User: The target is HicA, the toxin of a toxin-antitoxin system from Corynebacterium.

Target sequence: MTRGFPTCSYKKIERIVRKYAGDPLRCNGSHCTYESPLNGKRFTLPKRAKDFKTHTVRKILVKDLGLSVEQAIQEVS

Starting antibody Fv, numbered sequentially along each chain: VH: EVQLVQSGAEVKKPGSSVKVSCKASGYTEPYIIIHWVRQAPGQGLEWIGEIRFQTDEIKYNQKFKDRATLTVDKSTSTAYMELSSLRSEDTAVYYCARLKLEEPGNYFDVWGQGTLVTVSS VL: DIQMTQSPSSVSASVGDRVTITCKASQSINTRLAWYQQKPGKSPKLLIYKAGNLASGVPSRFSDSGSGTDFTLTISSLQPEDFATYFCQQSYRKPWTFGGGTKVEIK

Computed backbone of the complex, before any changes:
Amino acid sequence: MTRGFPTCSYKKIERIVRKYAGDPLRCNGSHCTYESPLNGKRFTLPKRAKDFKTHTVRKILVKDLGLSVEQAIQEVS
Amino acid sequence: EVQLVQSGAEVKKPGSSVKVSCKASGYTEPYIIIHWVRQAPGQGLEWIGEIRFQTDEIKYNQKFKDRATLTVDKSTSTAYMELSSLRSEDTAVYYCARLKLEEPGNYFDVWGQGTLVTVSS
Amino acid sequence: DIQMTQSPSSVSASVGDRVTITCKASQSINTRLAWYQQKPGKSPKLLIYKAGNLASGVPSRFSDSGSGTDFTLTISSLQPEDFATYFCQQSYRKPWTFGGGTKVEIK
């Protein structure tokens, strides 16, 4: 997929999401809902044991959270 | 150091419009999000809306959606709030405030000095 | 909209007193609450954001507690510079809303 994006654990992605969006609005079981101030979007981050694939890491950080591609790569590297 | 400097006080007639400016300086971060809040005399604070410099995305409190317009000028790092069809109850101090993005986010850590808008006949 | 009900509306206190201000949300806001101080003629100043996080330069005599719907701000030993109006603010759901304020006055 994209060479700049690795796979990432849930824990690492959650840490990055919290850095920009703060605590989740709510959690229902393993699914926590965040609201990003960068784009005003709400999205759900599912807790899971298996690492997120590279395209999912990009989607979460760029599309959902609203980071630029450059900043998102910087966060996961 | 981040600073928000607002335009000066204004006296307006009912039915007119006012445009308040808020110049941001001292930013080193790539993301700038400005919120607008007002405070009528003897009353609490009321959220008007927010605008993002990078994307021009705007959210309004529905109470103000038909009369308020938020804009930005990226070249001067200035946000604007325009309120139309002014009424006497719009008399208030209008503040701009920045949203803190670094942990934890979603709070206003820097405020402009406020702009008094007085609406009278 | 989430209503924020703040009490008391005012309190008369002396230097050294313990002052407690409460804020109730009309529905759960989890921990998305901030406290601001405002002196006459001045802009609001952030004191505390989400439980126990003091803003830069805020003295340790300020603390907060609560989650869900019931929140408190405590000034453990009131100082002369603490006479001001205090506001809570929720950031759980837009429009973001503020409490009506608590004026802390010298007795």

Expert: All structures and binding outcomes here are predicted rather than measured.

User: What does heavy L101P do?

Expert: Predicted binding is reduced. Heavy L101, in CDR-H3, rests against target P37 and L38, and with proline the antibody has no reliable placement. Proline may both remove hydrophobic contact and distort the loop. The starting sequence remains the working design.

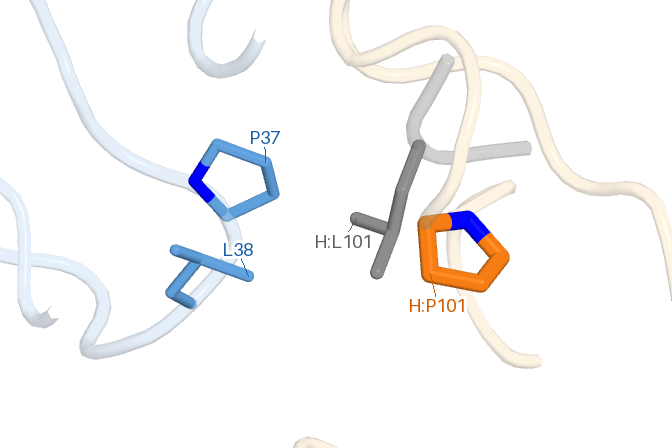
Heavy L101P beside target P37 and L38, with the old side chain gray, the new one orange and target residues blue. These views use one predicted model apiece and draw its polar contacts as dashes; only those that persist from model to model count as bonds in the text.

User: And light R32S?

Expert: It ranks lower. Light R32, in CDR-L1, hydrogen-bonds to the backbone of target A21 and D23 and lies against target L25. Serine is probably too short to do the same, though the modelled complex is too uncertain to show this.

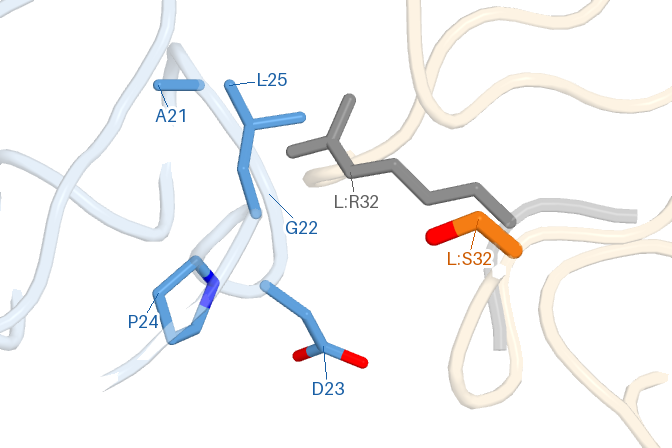
Light R32S overlaid on the working design's pose, near target A21 to L25.

User: What about light Y92L?

Expert: This mutation is predicted to be deleterious. Light Y92, in CDR-L3, touches target L25, and its backbone hydrogen-bonds to target R42. The leucine variant cannot be placed with confidence, which suggests that hydrophobicity alone does not replace the broad ring.

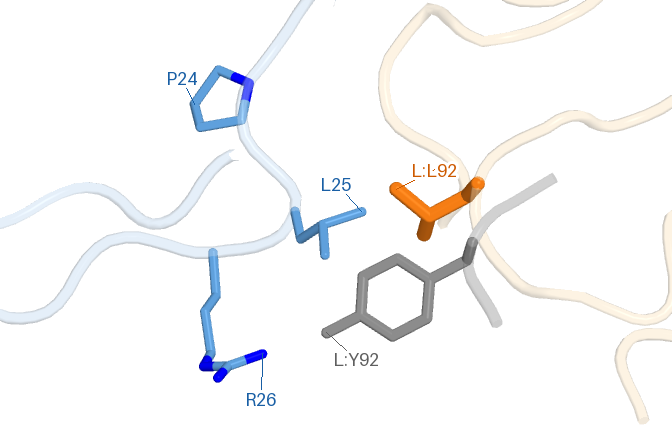
Light Y92L beside target P24, L25 and R26.

User: How do heavy E102Y and light R32L fare together?

Expert: The variant is expected to be a weaker binder, so the starting design stays. Heavy E102, in CDR-H3, only grazes target K19, while leucine at light 32 cannot donate arginine's side-chain hydrogen bonds. That loss is a plausible cause, but no dependable pose emerges and the mutations' effects cannot be separated.

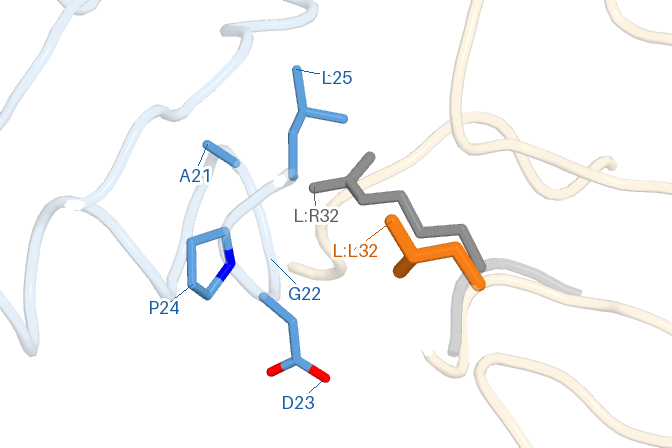
Light R32L overlaid on the working design's pose, near target A21 to L25.

User: What happens with heavy E57Y?

Expert: Predicted binding is greatly improved, and this becomes the working design. In CDR-H2, glutamate contacts only target N39, whereas tyrosine also covers target G40. Glycine leaves the backbone exposed, which likely suits a flat ring. Elsewhere, heavy P30 meets target Q71, heavy P104 forms a backbone hydrogen bond with target D23, and light Y92 hydrogen-bonds to target R26, while heavy L99 leaves target P37.

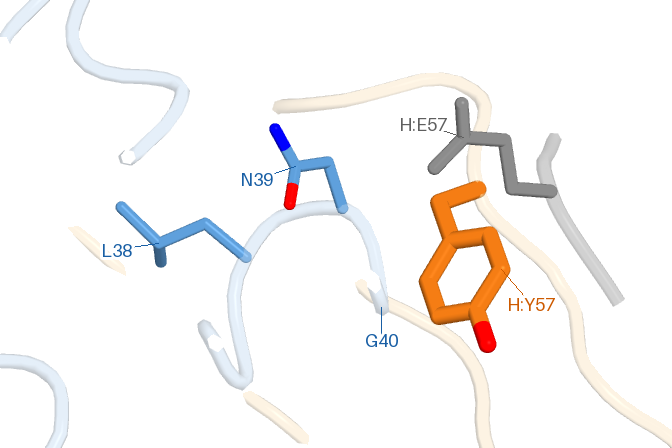
Heavy E57Y beside target L38, N39 and G40.

User: From there, what does heavy Y31L do?

Expert: Predicted affinity is lower. Heavy Y31, in CDR-H1, nestles among target Y20, L38, L67 and Q71 and hydrogen-bonds to the backbone of target S68. Leucine keeps only the L38 contact, apparently too small to fill the site, and heavy P30 loses target Q71.

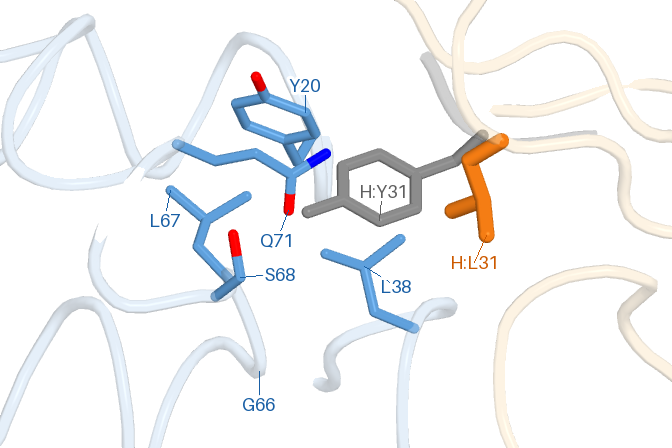
Heavy Y31L among target Y20, L38, L67, S68 and Q71.

User: And heavy Y57H?

Expert: It ranks far lower. Histidine still touches target N39 but misses G40. Heavy P30 also parts from target Q71, and heavy R52 loses its hydrogen bond to the backbone of target P37. A smaller, more polar ring seems a poor cover for this loop.

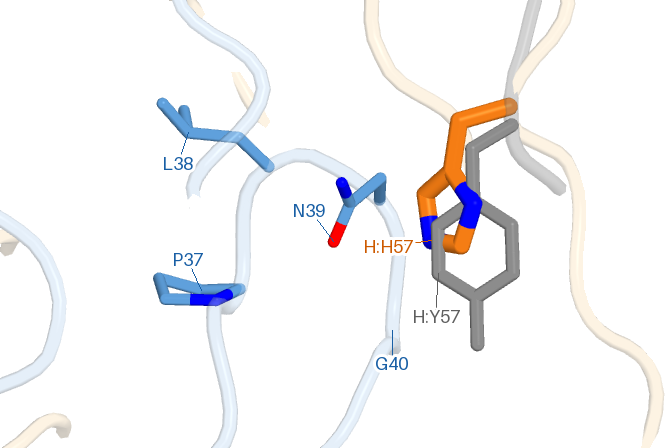
Heavy Y57H beside target P37 to G40.

User: What comes of heavy Y31S with light Y92P?

Expert: Predicted binding is sharply reduced, and both tyrosines stay. The step removes the heavy-chain ring from the site around target L38 and L67, and the light-chain ring from target L25 and R26. Either loss could matter, as could proline's constraint on the loop, but the variant has no trustworthy pose to examine.

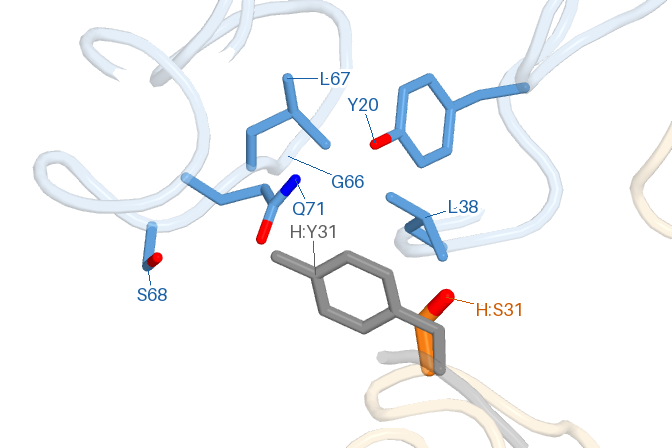
Heavy Y31S overlaid on the working design's pose, among target Y20, L38, L67, S68 and Q71.

User: How about heavy Y31F with heavy P104Q?

Expert: The pair is predicted to be about neutral and is not carried forward. Phenylalanine retains the contacts with target Y20, L38, L67 and Q71, without the hydrogen bond to S68. Glutamine, in CDR-H3, gives up proline's backbone bond to target D23, and heavy P30 loses target Q71. Set beside heavy Y31L, this suggests that the ring matters more than its hydroxyl.

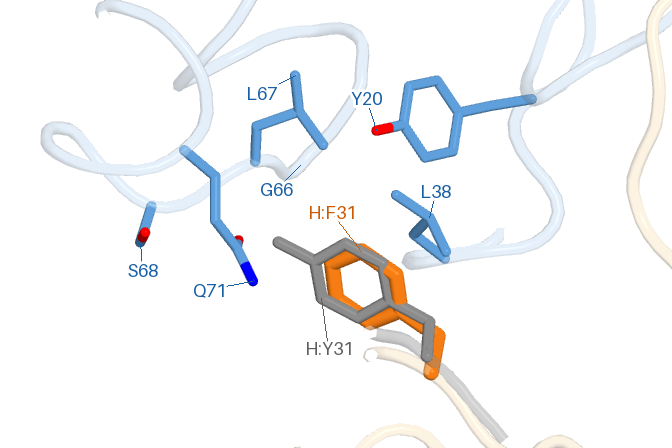
Heavy Y31F among target Y20, L38, L67, S68 and Q71.

User: What do heavy E102N and light R93D do?

Expert: Predicted affinity is higher, and both enter the working design. Light R93, in CDR-L3, puts a positive charge near target R42, and aspartate turns that repulsion into a salt bridge. Neighbouring light K94 also regains a salt bridge with target E35 seen in the starting design. Heavy 102 stays peripheral, brushing target R18, K19 and now G22. The charge reversal is the likelier explanation, but it is not tested alone.

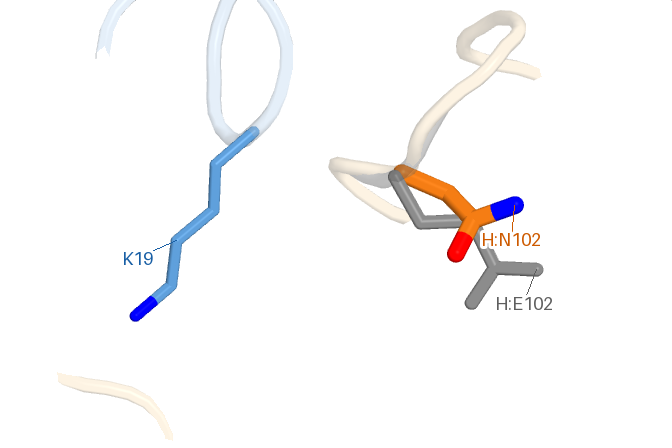
Heavy E102N beside target K19.

User: And heavy Y57T with light K94V?

Expert: This variant is expected to be a much weaker binder. Threonine reaches target N39 but not G40, and valine, in CDR-L3, removes the salt bridge to target E35. Heavy N106 also loses its bond to the backbone of target Y20. Heavy K59 picks up target E35 and G40, and heavy R52 meets target N39, evidently without compensating. Either mutation could drive the drop.

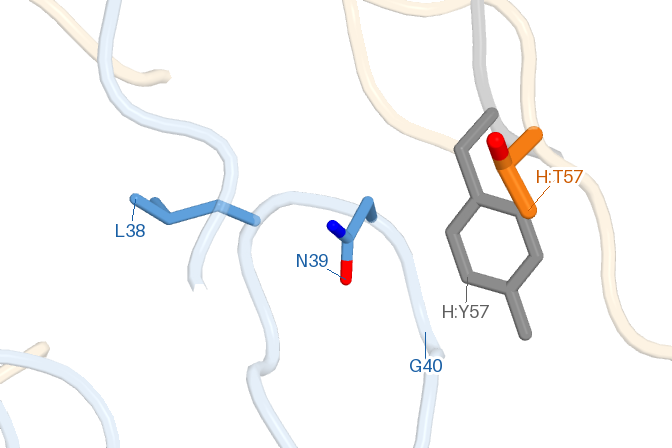
Heavy Y57T beside target L38, N39 and G40.

User: What about heavy R52V with heavy E103Y?

Expert: The step is predicted to be beneficial and gives the new working design. In CDR-H3, heavy E103 lies against target R18 but near the like charge of target D23. Tyrosine removes that repulsion, keeps the R18 contact and adds a hydrogen bond to it. In CDR-H2, valine gives up arginine's bonds to the backbone of target P37 and L38 yet still touches L38, as heavy Y57 now does too. How much each mutation contributes is unresolved.

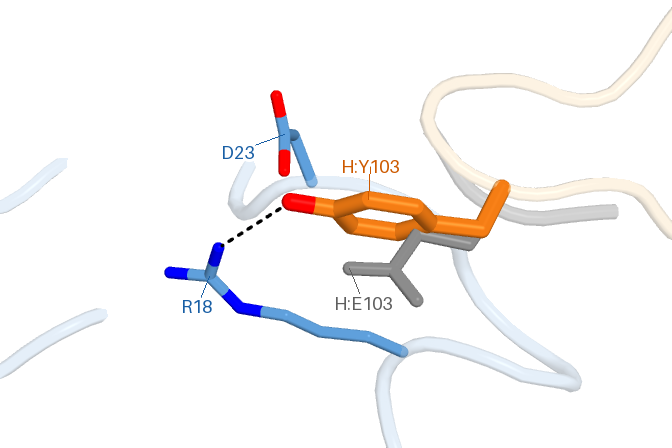
Heavy E103Y beside target R18 and D23.

User: How do heavy P104N and heavy F108L fare?

Expert: Predicted binding is essentially unchanged, so neither CDR-H3 mutation is kept. Asparagine only skims target D23, losing the backbone bond, and heavy 108 has no stable target contact either way. Heavy Y103 now bonds to target R18 through its backbone, light R32 trades its bond to target A21 for a salt bridge with target D23, and light K50 nears the like-charged target R18. These shifts may roughly cancel.

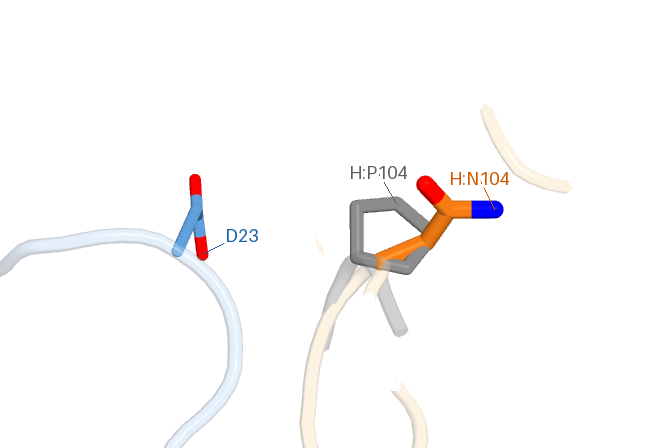
Heavy P104N beside target D23.

User: And heavy Y57F with light D93E?

Expert: It ranks about the same, and the working design stands. Phenylalanine covers target L38, N39 and G40 as tyrosine does, so the hydroxyl looks dispensable. Glutamate loses the salt bridge and hardly contacts target R42, hinting that avoiding a positive charge at light 93 matters more than the bridge itself.

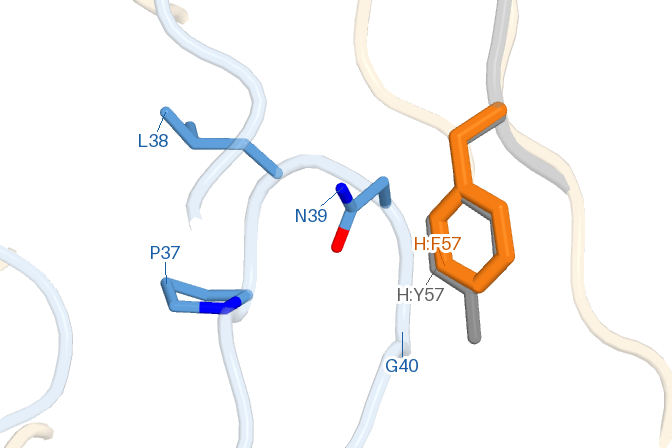
Heavy Y57F beside target P37 to G40.

User: What happens with heavy I33W and heavy Y57M?

Expert: Predicted affinity is much lower, and neither is kept. Heavy I33, in CDR-H1, touches target P37; tryptophan adds a hydrogen bond to that residue's backbone and a contact with target L38. Methionine keeps target L38 and N39 but misses G40. Heavy V52 loses target L38, heavy Y103 loses its bond to target R18, and heavy N106 shifts from target Y20 to A21. The missing ring fits the other results at heavy 57, though crowding by tryptophan may contribute.

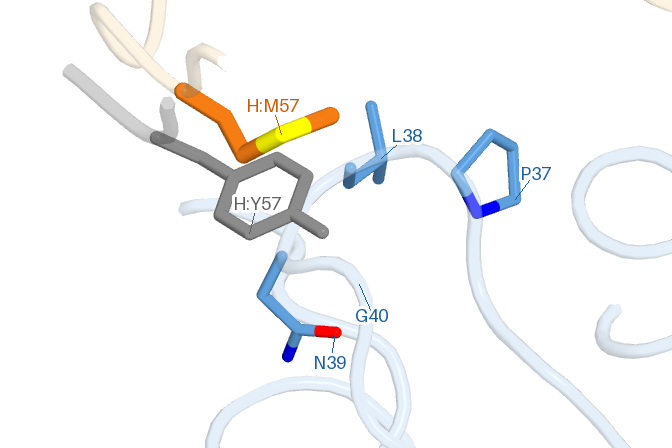
Heavy Y57M beside target P37 to G40.

User: Which design ranks highest overall?

Expert: The one carrying heavy R52V, E57Y, E102N and E103Y with light R93D. It ranks far higher than the start, and its interface is predicted with confidence.

Its sequence: VH: EVQLVQSGAEVKKPGSSVKVSCKASGYTEPYIIIHWVRQAPGQGLEWIGEIVFQTDYIKYNQKFKDRATLTVDKSTSTAYMELSSLRSEDTAVYYCARLKLNYPGNYFDVWGQGTLVTVSS VL: DIQMTQSPSSVSASVGDRVTITCKASQSINTRLAWYQQKPGKSPKLLIYKAGNLASGVPSRFSDSGSGTDFTLTISSLQPEDFATYFCQQSYDKPWTFGGGTKVEIK

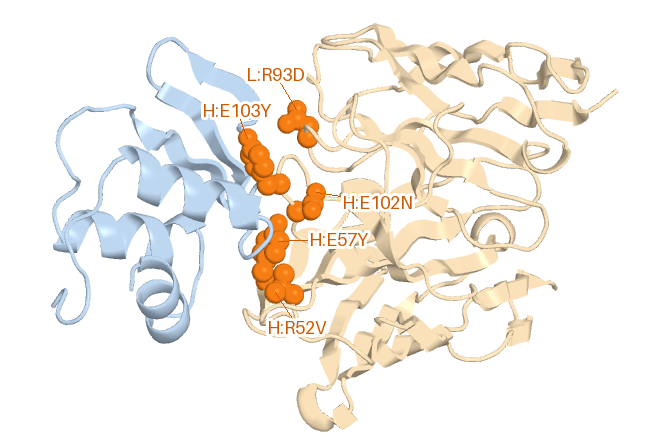
The final complex, with the target pale blue, the binder pale orange and side chains that differ from the start as orange spheres.

User: What does this target want from a binder?

Expert: The predictions favor aromatic rings at heavy 57, over target L38 to G40, and at heavy 31, among target Y20, L38, L67 and Q71. Tyrosine suits both, and phenylalanine appears tolerated. They also favor leucine at heavy 101 against target P37, arginine at light 32 to reach the backbone of target A21 and D23, and tyrosine at light 92 against target L25.

The evidence on charge comes from paired mutations and is less certain. It points to an acidic residue at light 93 near target R42, lysine at light 94 facing target E35, and uncharged residues at heavy 52, 102 and 103, here valine, asparagine and tyrosine.

The predictions argue against side chains at heavy 57 that miss target G40, nonaromatic replacements at heavy 31 or light 92, shorter residues at light 32, proline at heavy 101 and, more tentatively, like charges beside target R42 or D23.